A minibinder for a PNKP phosphatase domain-containing protein

The target is polynucleotide kinase PNKP phosphatase domain-containing protein.

Target sequence: MSIFNKHAHQERPYIVIVDIDGTISEATEDRLHLLPPPGKGALTKNWNEFNLACDTDTPITPVIDIVRQLFNVYTVWFVTGRCEIARDKTRAWLRKHVTNGAEPLLSMRPATDDRNDGPAKIDLLKKIGLSKIAFALEDKIEVARVFRSHGVLTLMVREYENALLHQQ

Starting binder sequence: DDDDYEPEEDDPPDVKNMKKAFKALNELRKQLLKISPDGEPLTKKQIKKFVKKNKKDFAILVPNLRFLPPSLRAAPELQELVKVYKQ

Predicted starting complex, target first:
């Protein structure tokens, strides 16, 4: 392959989008007691305690093993509904458990974005560039449906039925 | 395309850096085509001269190589240019 070809890096999609909570981390088990109570989950600020407790999450090792193999072929980009206030903790956790110390590519929910995860995340994917995305890994069917409606091939890893997880 | 790589003020930091990396790569590609319009490999002397002439774009590209597709990062021509830049 020659770097003289302007479009060589665009001949096929090369980015894989990887969700974090419930996909590669046991946030949906380890931090359930920190979820916003019923009726309080619409505002991003009400998730701050939940989001900031992410540093000790148990890794979902089988999925992480898959993600690590993807680094050989794809650019792996982590995209999460966690608020940006948890960026440093999220980055550190990913470096420890997923990227073997390398800096991850990471897009997060803006602190001012109170929309549901689907709308918030698809806007993050649009900033990355939908045509560059090969597929996504997700654990929330409502997010996967939004991604799929925009032409993003999306694989479901695991589903969680606790209604408090779906408040946003 | 070159229009897709202009950073916007509200772009997340990693998106801005991705755009900077591709913009720098595209500029370097344009300059390489002036030296080698048929895509022929550059000699070692041409590589050293090219890297010195284009240090500004390498200074943007090299810290942001992780944003490039793995196949492009692995390209022998790019690896040699980056190696010379780091010397």
């Amino acid at each position: 392959m020659s770097i003289f070809n302007k479009h060589a890096h665009q001949e096929r999609p090369y980015i894989v989008i990887v969700d974090i909570d419930g996909t590669i981390s046991e946030a949906t088990e380890d931090r359930l007691h920190l979820l916003p109570p019923p009726g309080k989950g619409a505002l991003t600020k009400n998730w701050n305690e939940f989001n900031l407790a992410c540093d000790t999450d148990t890794p979902i090792t089988p999925v992480i093993d898959i993600v690590r193999q993807l680094f050989n072929v794809y650019t792996v980009w982590f995209v999460t509904g966690r608020c940006e206030i948890a960026r440093d903790k999220t980055r550190a956790w990913l470096r420890k458990h997923v990227t073997n110390g390398a800096e991850p590519l990471l897009s997060m929910r803006p602190a001012t974005d109170d929309r549901n995860d689907g709308p918030a995340k698809i806007d993050l994917l649009k900033k990355i560039g939908l045509s560059k995305i090969a597929f996504a890994l997700e654990d929330k069917i409502e997010v996967a449906r939004v991604f799929r409606s925009h032409g993003v091939l999306t694989l479901m890893v695991r589903e969680y039925e606790n209604a408090l997880l779906h408040q946003q | 395309d070159d229009d897709d790589y202009e950073p916007e003020e509200d772009d997340p930091p990693d998106v801005k850096n991705m755009k900077k990396a591709f913009k720098a790569l595209n500029e370097l590609r344009k300059q390489l085509l002036k030296i080698s319009p048929d895509g022929e490999p550059l000699t070692k002397k041409q590589i050293k001269k090219f890297v010195k002439k284009n240090k500004k774009d390498f200074a943007i590209l090299v810290p942001n190589l992780r944003f490039l597709p793995p196949s492009l990062r692995a390209a022998p021509e790019l690896q040699e240019l980056v190696k010379v830049y780091k010397q």

All structures and binding effects described here are computed predictions, and experiments might show something different.

Variant 1. Val15Leu/Phe22Met alters the binder's first helix, where Val15 rests against target Trp77, Lys127 and Ile128, and Phe22 against target His9. The variant ranks far lower than the starting design, which remains the current lead. No reliable binding arrangement is predicted. Leucine may fit poorly in the space valine occupies, though the two substitutions are not tested separately.

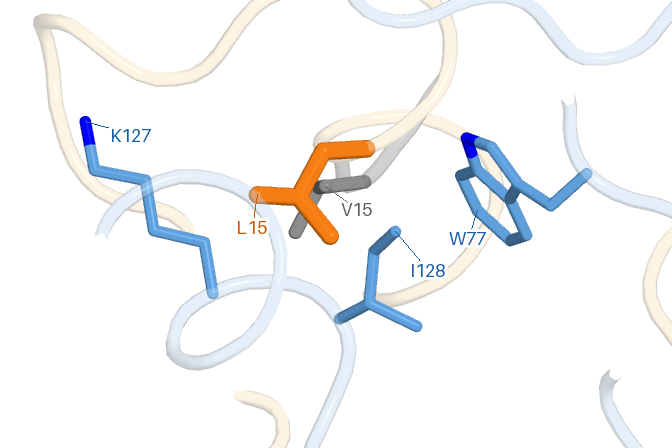
Val15Leu beside target Trp77, Lys127 and Ile128, with the old side chain gray, the new one orange and target residues blue. In every panel, a dashed line is a polar contact in that particular model; a bond that most other predictions lack is treated as absent in the text.

Variant 2. Met18Glu/Ser36Asp replaces a first-helix methionine that contacts target Trp77 and Ile128, and a loop serine that grazes target Phe4. It ranks lower and cannot be placed on the target with confidence. A likely cost is bringing carboxylates, which prefer water, up to nonpolar side chains.

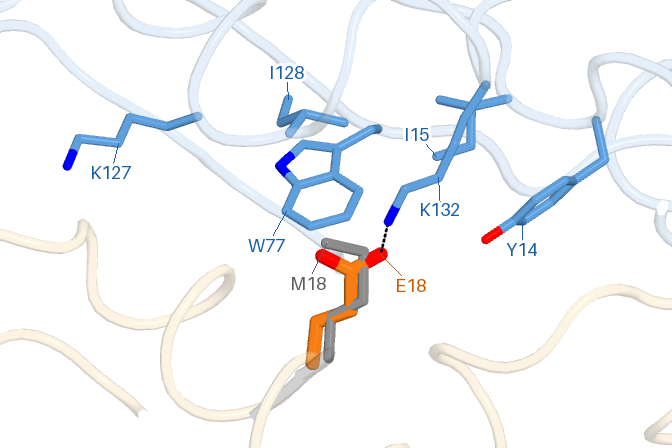
Met18Glu near target Tyr14, Trp77, Lys127 and Ile128.

Variant 3. In Val15Trp/Arg29Tyr/Leu33Ile/Pro69Val, the valine beside target Trp77 changes along with Arg29, which hydrogen-bonds to the target backbone at Ile3 and Asn5. Leu33 meets target Phe4, and loop residue Pro69 meets target His9 and Tyr14. The combination ranks far lower, with no dependable model of the complex. Crowding at position 15 and loss of arginine's hydrogen bonds are both plausible causes.

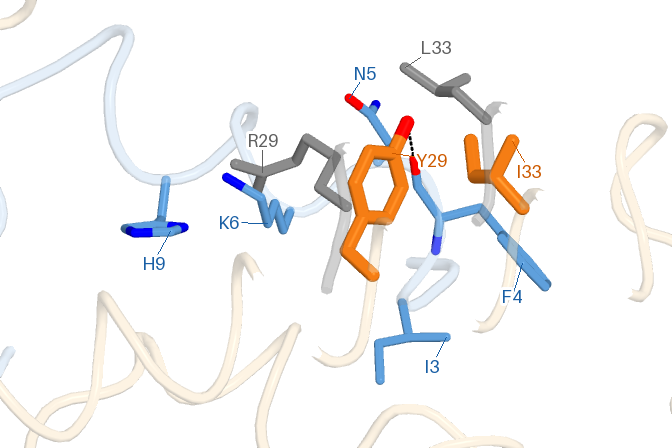
Arg29Tyr/Leu33Ile beside target Ile3, Phe4, Asn5 and Lys6.

Variant 4. Asp10Ser/Pro12Val changes the binder's opening loop, where Asp10 forms a salt bridge with target Lys127 and Pro12 leans on the same lysine. This pair ranks lower, and its placement is uncertain. Serine cannot supply aspartate's charge, which may account for part of the drop.

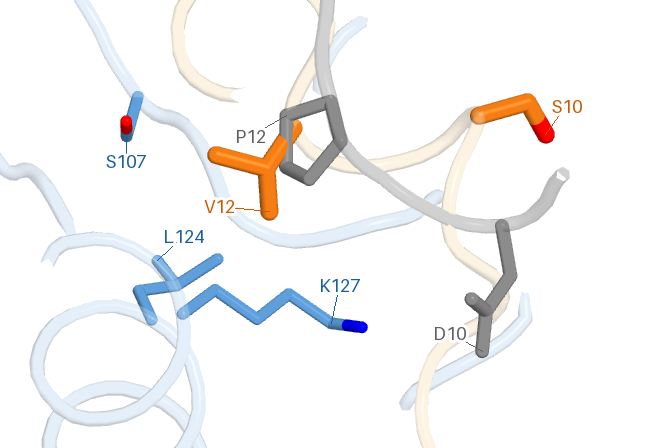
Asp10Ser/Pro12Val near target Ser107, Leu124 and Lys127.

Variant 5. Asp10Ser/Asp11Ala replaces neighboring loop aspartates, each salt-bridged to target Lys127. The result ranks lower, without a trustworthy pose. Together with variant 4, it suggests that negative charge near this lysine helps, although neither variant isolates Asp10.

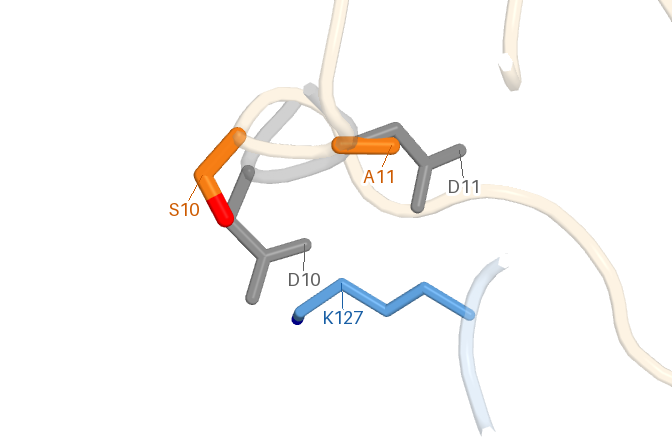
Asp10Ser/Asp11Ala beside target Lys127.

Variant 6. Asp14Asn/Leu32Lys/Ala75Glu/Leu81Gln spans both ends of the interface. Asp14 touches target Trp77 and Leu105 and hydrogen-bonds to the backbone of target Leu106. Leu32 lies against target Ile3 and Phe4, while Ala75 brushes target Met1 and Ile3, and Leu81 the same isoleucine. The variant ranks far lower, and no clear binding mode emerges. Polar replacements probably suit the target's hydrophobic N-terminal segment poorly, and asparagine may also disturb the backbone hydrogen bond.

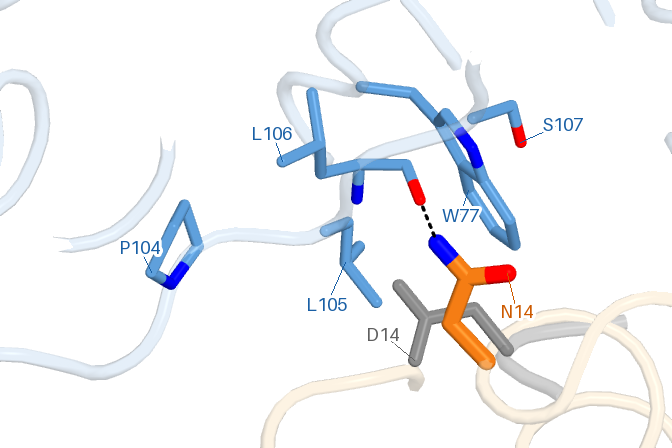
Asp14Asn near target Trp77, Leu105 and Leu106.

Variant 7. Lys16Arg/Glu77Asp exchanges a first-helix lysine that has no lasting target contact and shortens a fourth-helix glutamate that touches target Ile3. It ranks higher and becomes the current lead, carrying both substitutions forward. Asp77 sits against target Ser2 and Ile3, hydrogen-bonding to the serine and to the isoleucine's backbone, while binder Ser71 and Ala75 gain contact with target Met1. Arg16 also stays out of steady contact, so the likelier contributor is aspartate, whose shorter reach appears to suit these hydrogen bonds.

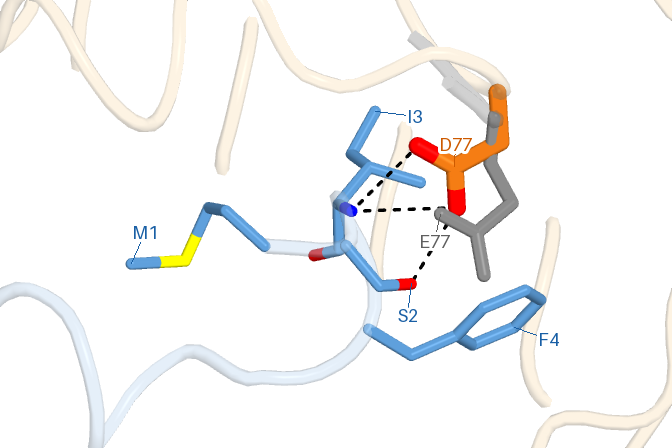
Glu77Asp beside target Met1, Ser2, Ile3 and Phe4.

Variant 8. Glu8Asp/Arg66His/Asp77Glu/Leu78Lys restores glutamate beside target Ser2 and Ile3. It also replaces Glu8, salt-bridged to target Lys127; Arg66, against target Glu103 and Leu105; and Leu78, in faint contact with target Ile3. Against the new lead it ranks far lower, with no convincing pose. The result is consistent with a preference for Asp77, but any of the other substitutions could contribute.

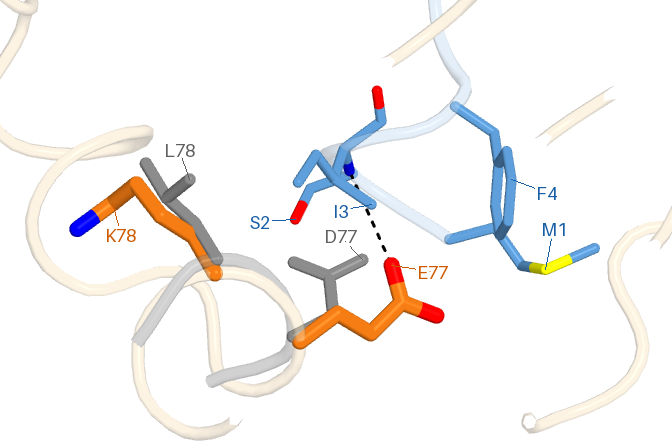
Asp77Glu/Leu78Lys beside target Met1, Ser2, Ile3 and Phe4.

Variant 9. Phe22Trp/Leu33Phe/Phe67Ser/Pro69Leu enlarges first-helix residues that skim target Tyr14 and contact target Phe4, respectively. In the loop before the third helix, Phe67 lies on target Trp77 and Leu105, and Pro69 on target Tyr14. This set ranks far lower and yields no reliable complex. Losing the phenyl ring from a hydrophobic surface is one reasonable explanation.

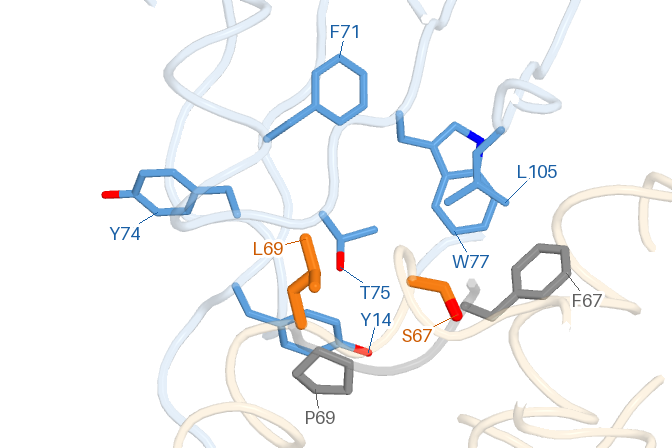
Phe67Ser/Pro69Leu near target Tyr14, Trp77 and Leu105.

Variant 10. Pro12Gln/Val15Trp replaces residues that both contact target Lys127, with Val15 also meeting target Trp77. The variant ranks far lower, its position on the target unresolved. Every enlargement of Val15 so far accompanies a large drop, which suggests limited room there.

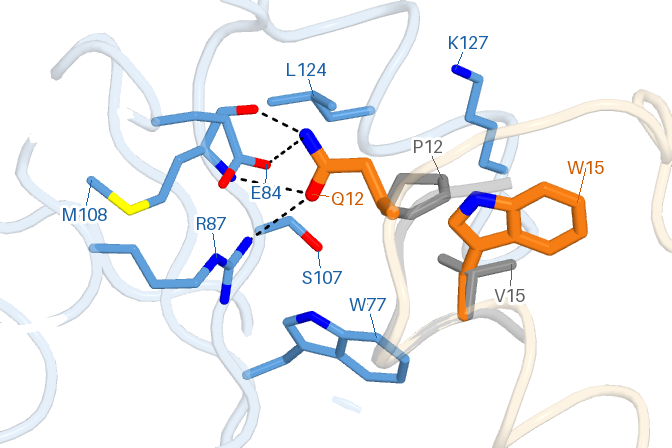
Pro12Gln/Val15Trp near target Trp77, Arg87, Ser107 and Lys127.

Variant 11. Pro12Asp/Phe22Met/Pro69Glu/Ser71Ala replaces the loop prolines that touch target Lys127 and Tyr14, respectively. Phe22 only grazes that tyrosine, and Ser71, in the third helix, contacts target Met1. The variant ranks far higher, and all four substitutions pass into the current lead. Asp12 hydrogen-bonds to target Ser107, and Glu69 forms a salt bridge with target Arg12 while keeping the tyrosine contact. Met22 lightly touches target His9, and Ala71 stays on target Met1. Elsewhere, binder Asp14 gains a salt bridge to target Arg91, and binder Tyr5 and Pro13 settle against target Lys132 and Arg87, respectively. The new polar pairings probably drive the gain, though no substitution is isolated. Since Phe22Met is tolerated here, Val15Leu becomes the stronger suspect in variant 1.

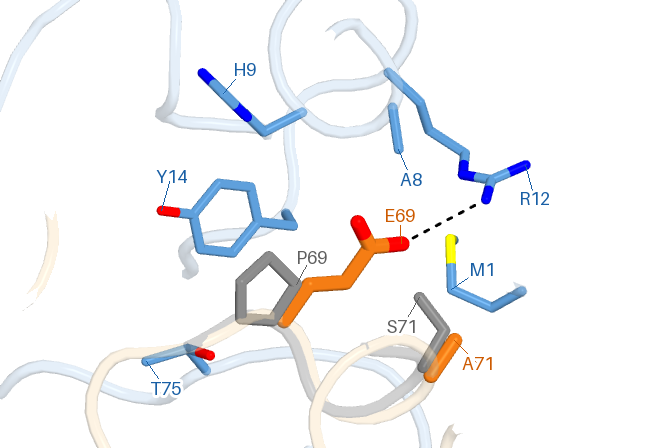
Pro69Glu/Ser71Ala near target Met1, Arg12 and Tyr14.

Variant 12. Glu27Arg/Arg66Gln changes a first-helix residue without steady target contact and a loop arginine that touches target Leu105, close to the like charge of target Arg91. The ranking is essentially unchanged, and the current lead stays. Gln66 keeps the leucine contact, binder Leu81 reaches target Ile3, and binder Pro13 leaves target Arg87. Any relief of charge repulsion seems small or offset by other changes.

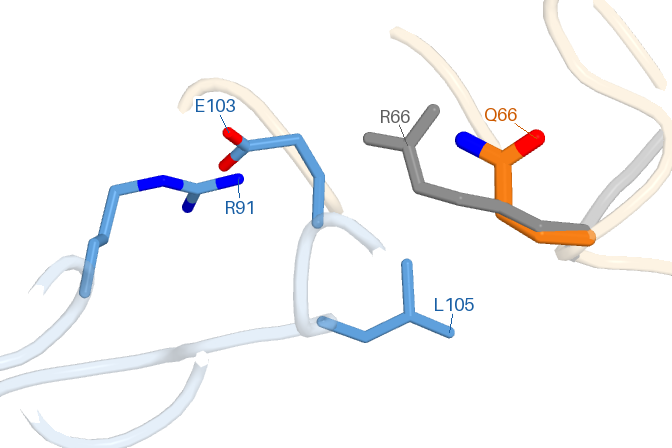
Arg66Gln near target Arg91, Glu103 and Leu105.

Variant 13. Val15Tyr/Lys19Arg/Phe67Tyr/Leu72Val puts tyrosines at positions that contact target Trp77. Lys19 scarcely reaches target Lys127, and Leu72 rests on target Met1. This variant ranks far lower, with no well-defined pose. Extra bulk at position 15 is again a suspect, as is a new hydroxyl at position 67 facing nonpolar surface.

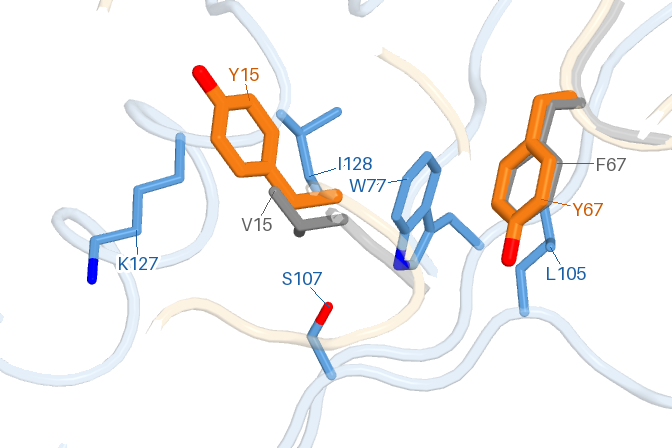
Val15Tyr/Phe67Tyr near target Trp77, Leu105 and Lys127.

Variant 14. Asp14Tyr/Arg29Ser/Leu68Thr/Pro70Lys replaces the aspartate linked to target Arg91 and Leu106, and the arginine bonded to the backbone of target Ile3. Leu68 makes a backbone hydrogen bond to target Thr75, and Pro70 fits against target Val73 and Tyr74. The design ranks far lower and cannot be positioned reliably. Tyrosine lacks aspartate's charge and serine lacks arginine's reach, so lost polar anchors are a plausible cause.

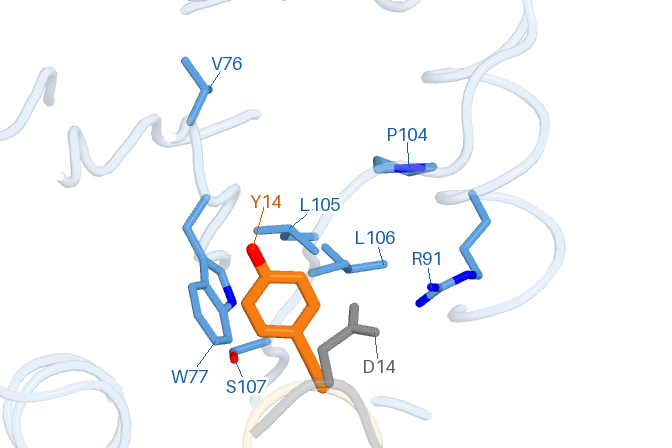
Asp14Tyr near target Trp77, Arg91, Leu105 and Leu106, with the variant laid onto the earlier design's pose.

Variant 15. Tyr5Leu/Asp10Glu/Leu32Trp/Ser36Lys alters Tyr5, hydrogen-bonded to target Lys132, and Asp10, paired with target Lys127. Leu32 contacts target Ile3 and Phe4, and Ser36 the same phenylalanine. It ranks far lower. Leu5 and Lys36 hold no steady contact, Glu10 merely brushes target Lys127, and Trp32 retains only target Phe4. Binder Leu25, Leu33 and Ala75 lose contacts with the target's N-terminal segment, while binder Arg29, Leu72 and Asp77 gain others there. This rearrangement, perhaps forced by tryptophan's size, apparently cannot offset the lost bonds to the target's lysines.

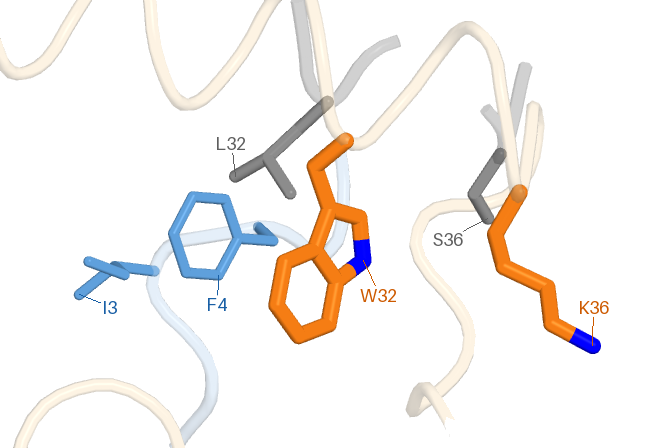
Leu32Trp/Ser36Lys beside target Ile3 and Phe4.

Variant 16. Leu25Met/Lys83Asp replaces a first-helix leucine against target Ile3 and a fourth-helix lysine without steady target contact. The pair ranks lower. Neither new residue keeps in touch with the target, and binder Pro13 loses target Arg87, although binder Arg29 gains target Phe4. Branched leucine may fit here better than flexible methionine, but an effect of the charge reversal cannot be excluded.

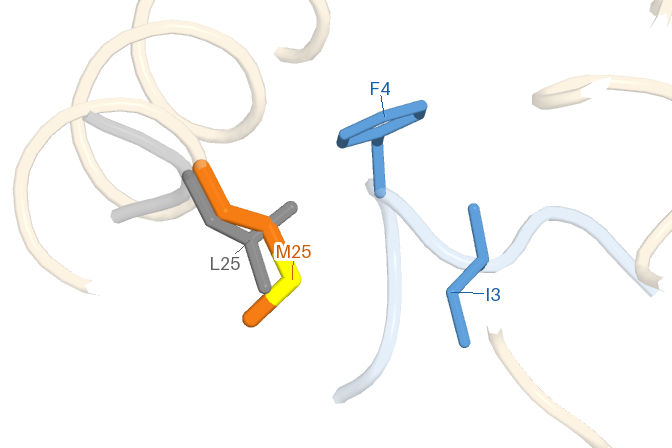
Leu25Met near target Ile3 and Phe4.

Variant 17. Leu32Val/Arg66Tyr/Phe67Thr/Glu69Phe shortens the leucine on target Ile3 and Phe4. It also changes the loop where Arg66 meets target Leu105, Phe67 covers target Trp77 and Leu105, and Glu69 pairs with target Arg12. Compared with the current lead, it ranks far lower. Val32 keeps only target Phe4, Thr67 keeps only target Leu105, and Tyr66 and Phe69 find no lasting partner. Binder Pro13, Leu25 and Leu33 also lose contacts, while binder Leu68, Pro70 and Leu72 gain some. The missing salt bridge and reduced hydrophobic coverage probably both matter.

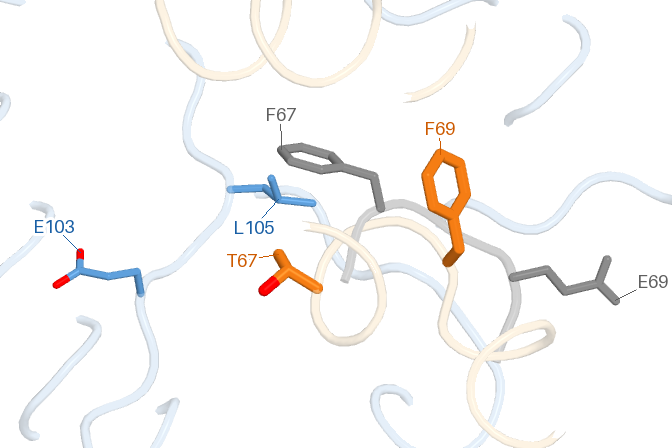
Phe67Thr/Glu69Phe with target Glu103 and Leu105, the old binder laid onto the new pose.

The best design overall is variant 11, which ranks far higher than the start and differs from it by Pro12Asp/Lys16Arg/Phe22Met/Pro69Glu/Ser71Ala/Glu77Asp.

Final binder sequence: DDDDYEPEEDDDPDVRNMKKAMKALNELRKQLLKISPDGEPLTKKQIKKFVKKNKKDFAILVPNLRFLEPALRAAPDLQELVKVYKQ

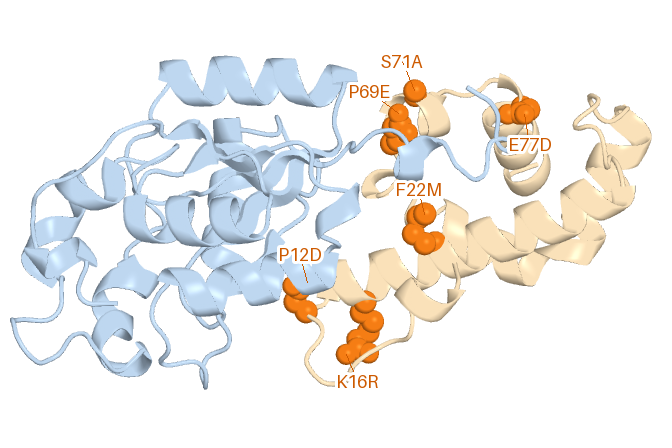
The final complex, with the target pale blue, the binder pale orange and side chains that differ from the start as orange spheres.

Because every variant combines substitutions, preferences at single positions remain inferences. The predictions favor nonpolar cover over two target surfaces. Around target Trp77, Leu105 and Ile128, the binder supplies a compact Val15, Met18 and an aromatic Phe67. Along target Met1, Ile3 and Phe4, it supplies leucines at 25, 32, 33, 72 and 78 and alanines at 71 and 75.

Around these surfaces, the predictions favor acidic side chains with specific partners: Glu8, Asp10 and Asp11 for target Lys127, Asp12 for target Ser107, Asp14 for target Arg91, Glu69 for target Arg12, and Asp77 for target Ser2. Binder Tyr5, Arg29 and the Leu68 backbone add hydrogen bonds, while position 66 appears to accept glutamine as readily as arginine. The predictions disfavor enlarging Val15, replacing Phe67 or Leu32, removing the paired acids, and putting charge at hydrophobic binder positions such as 18, 32 and 78.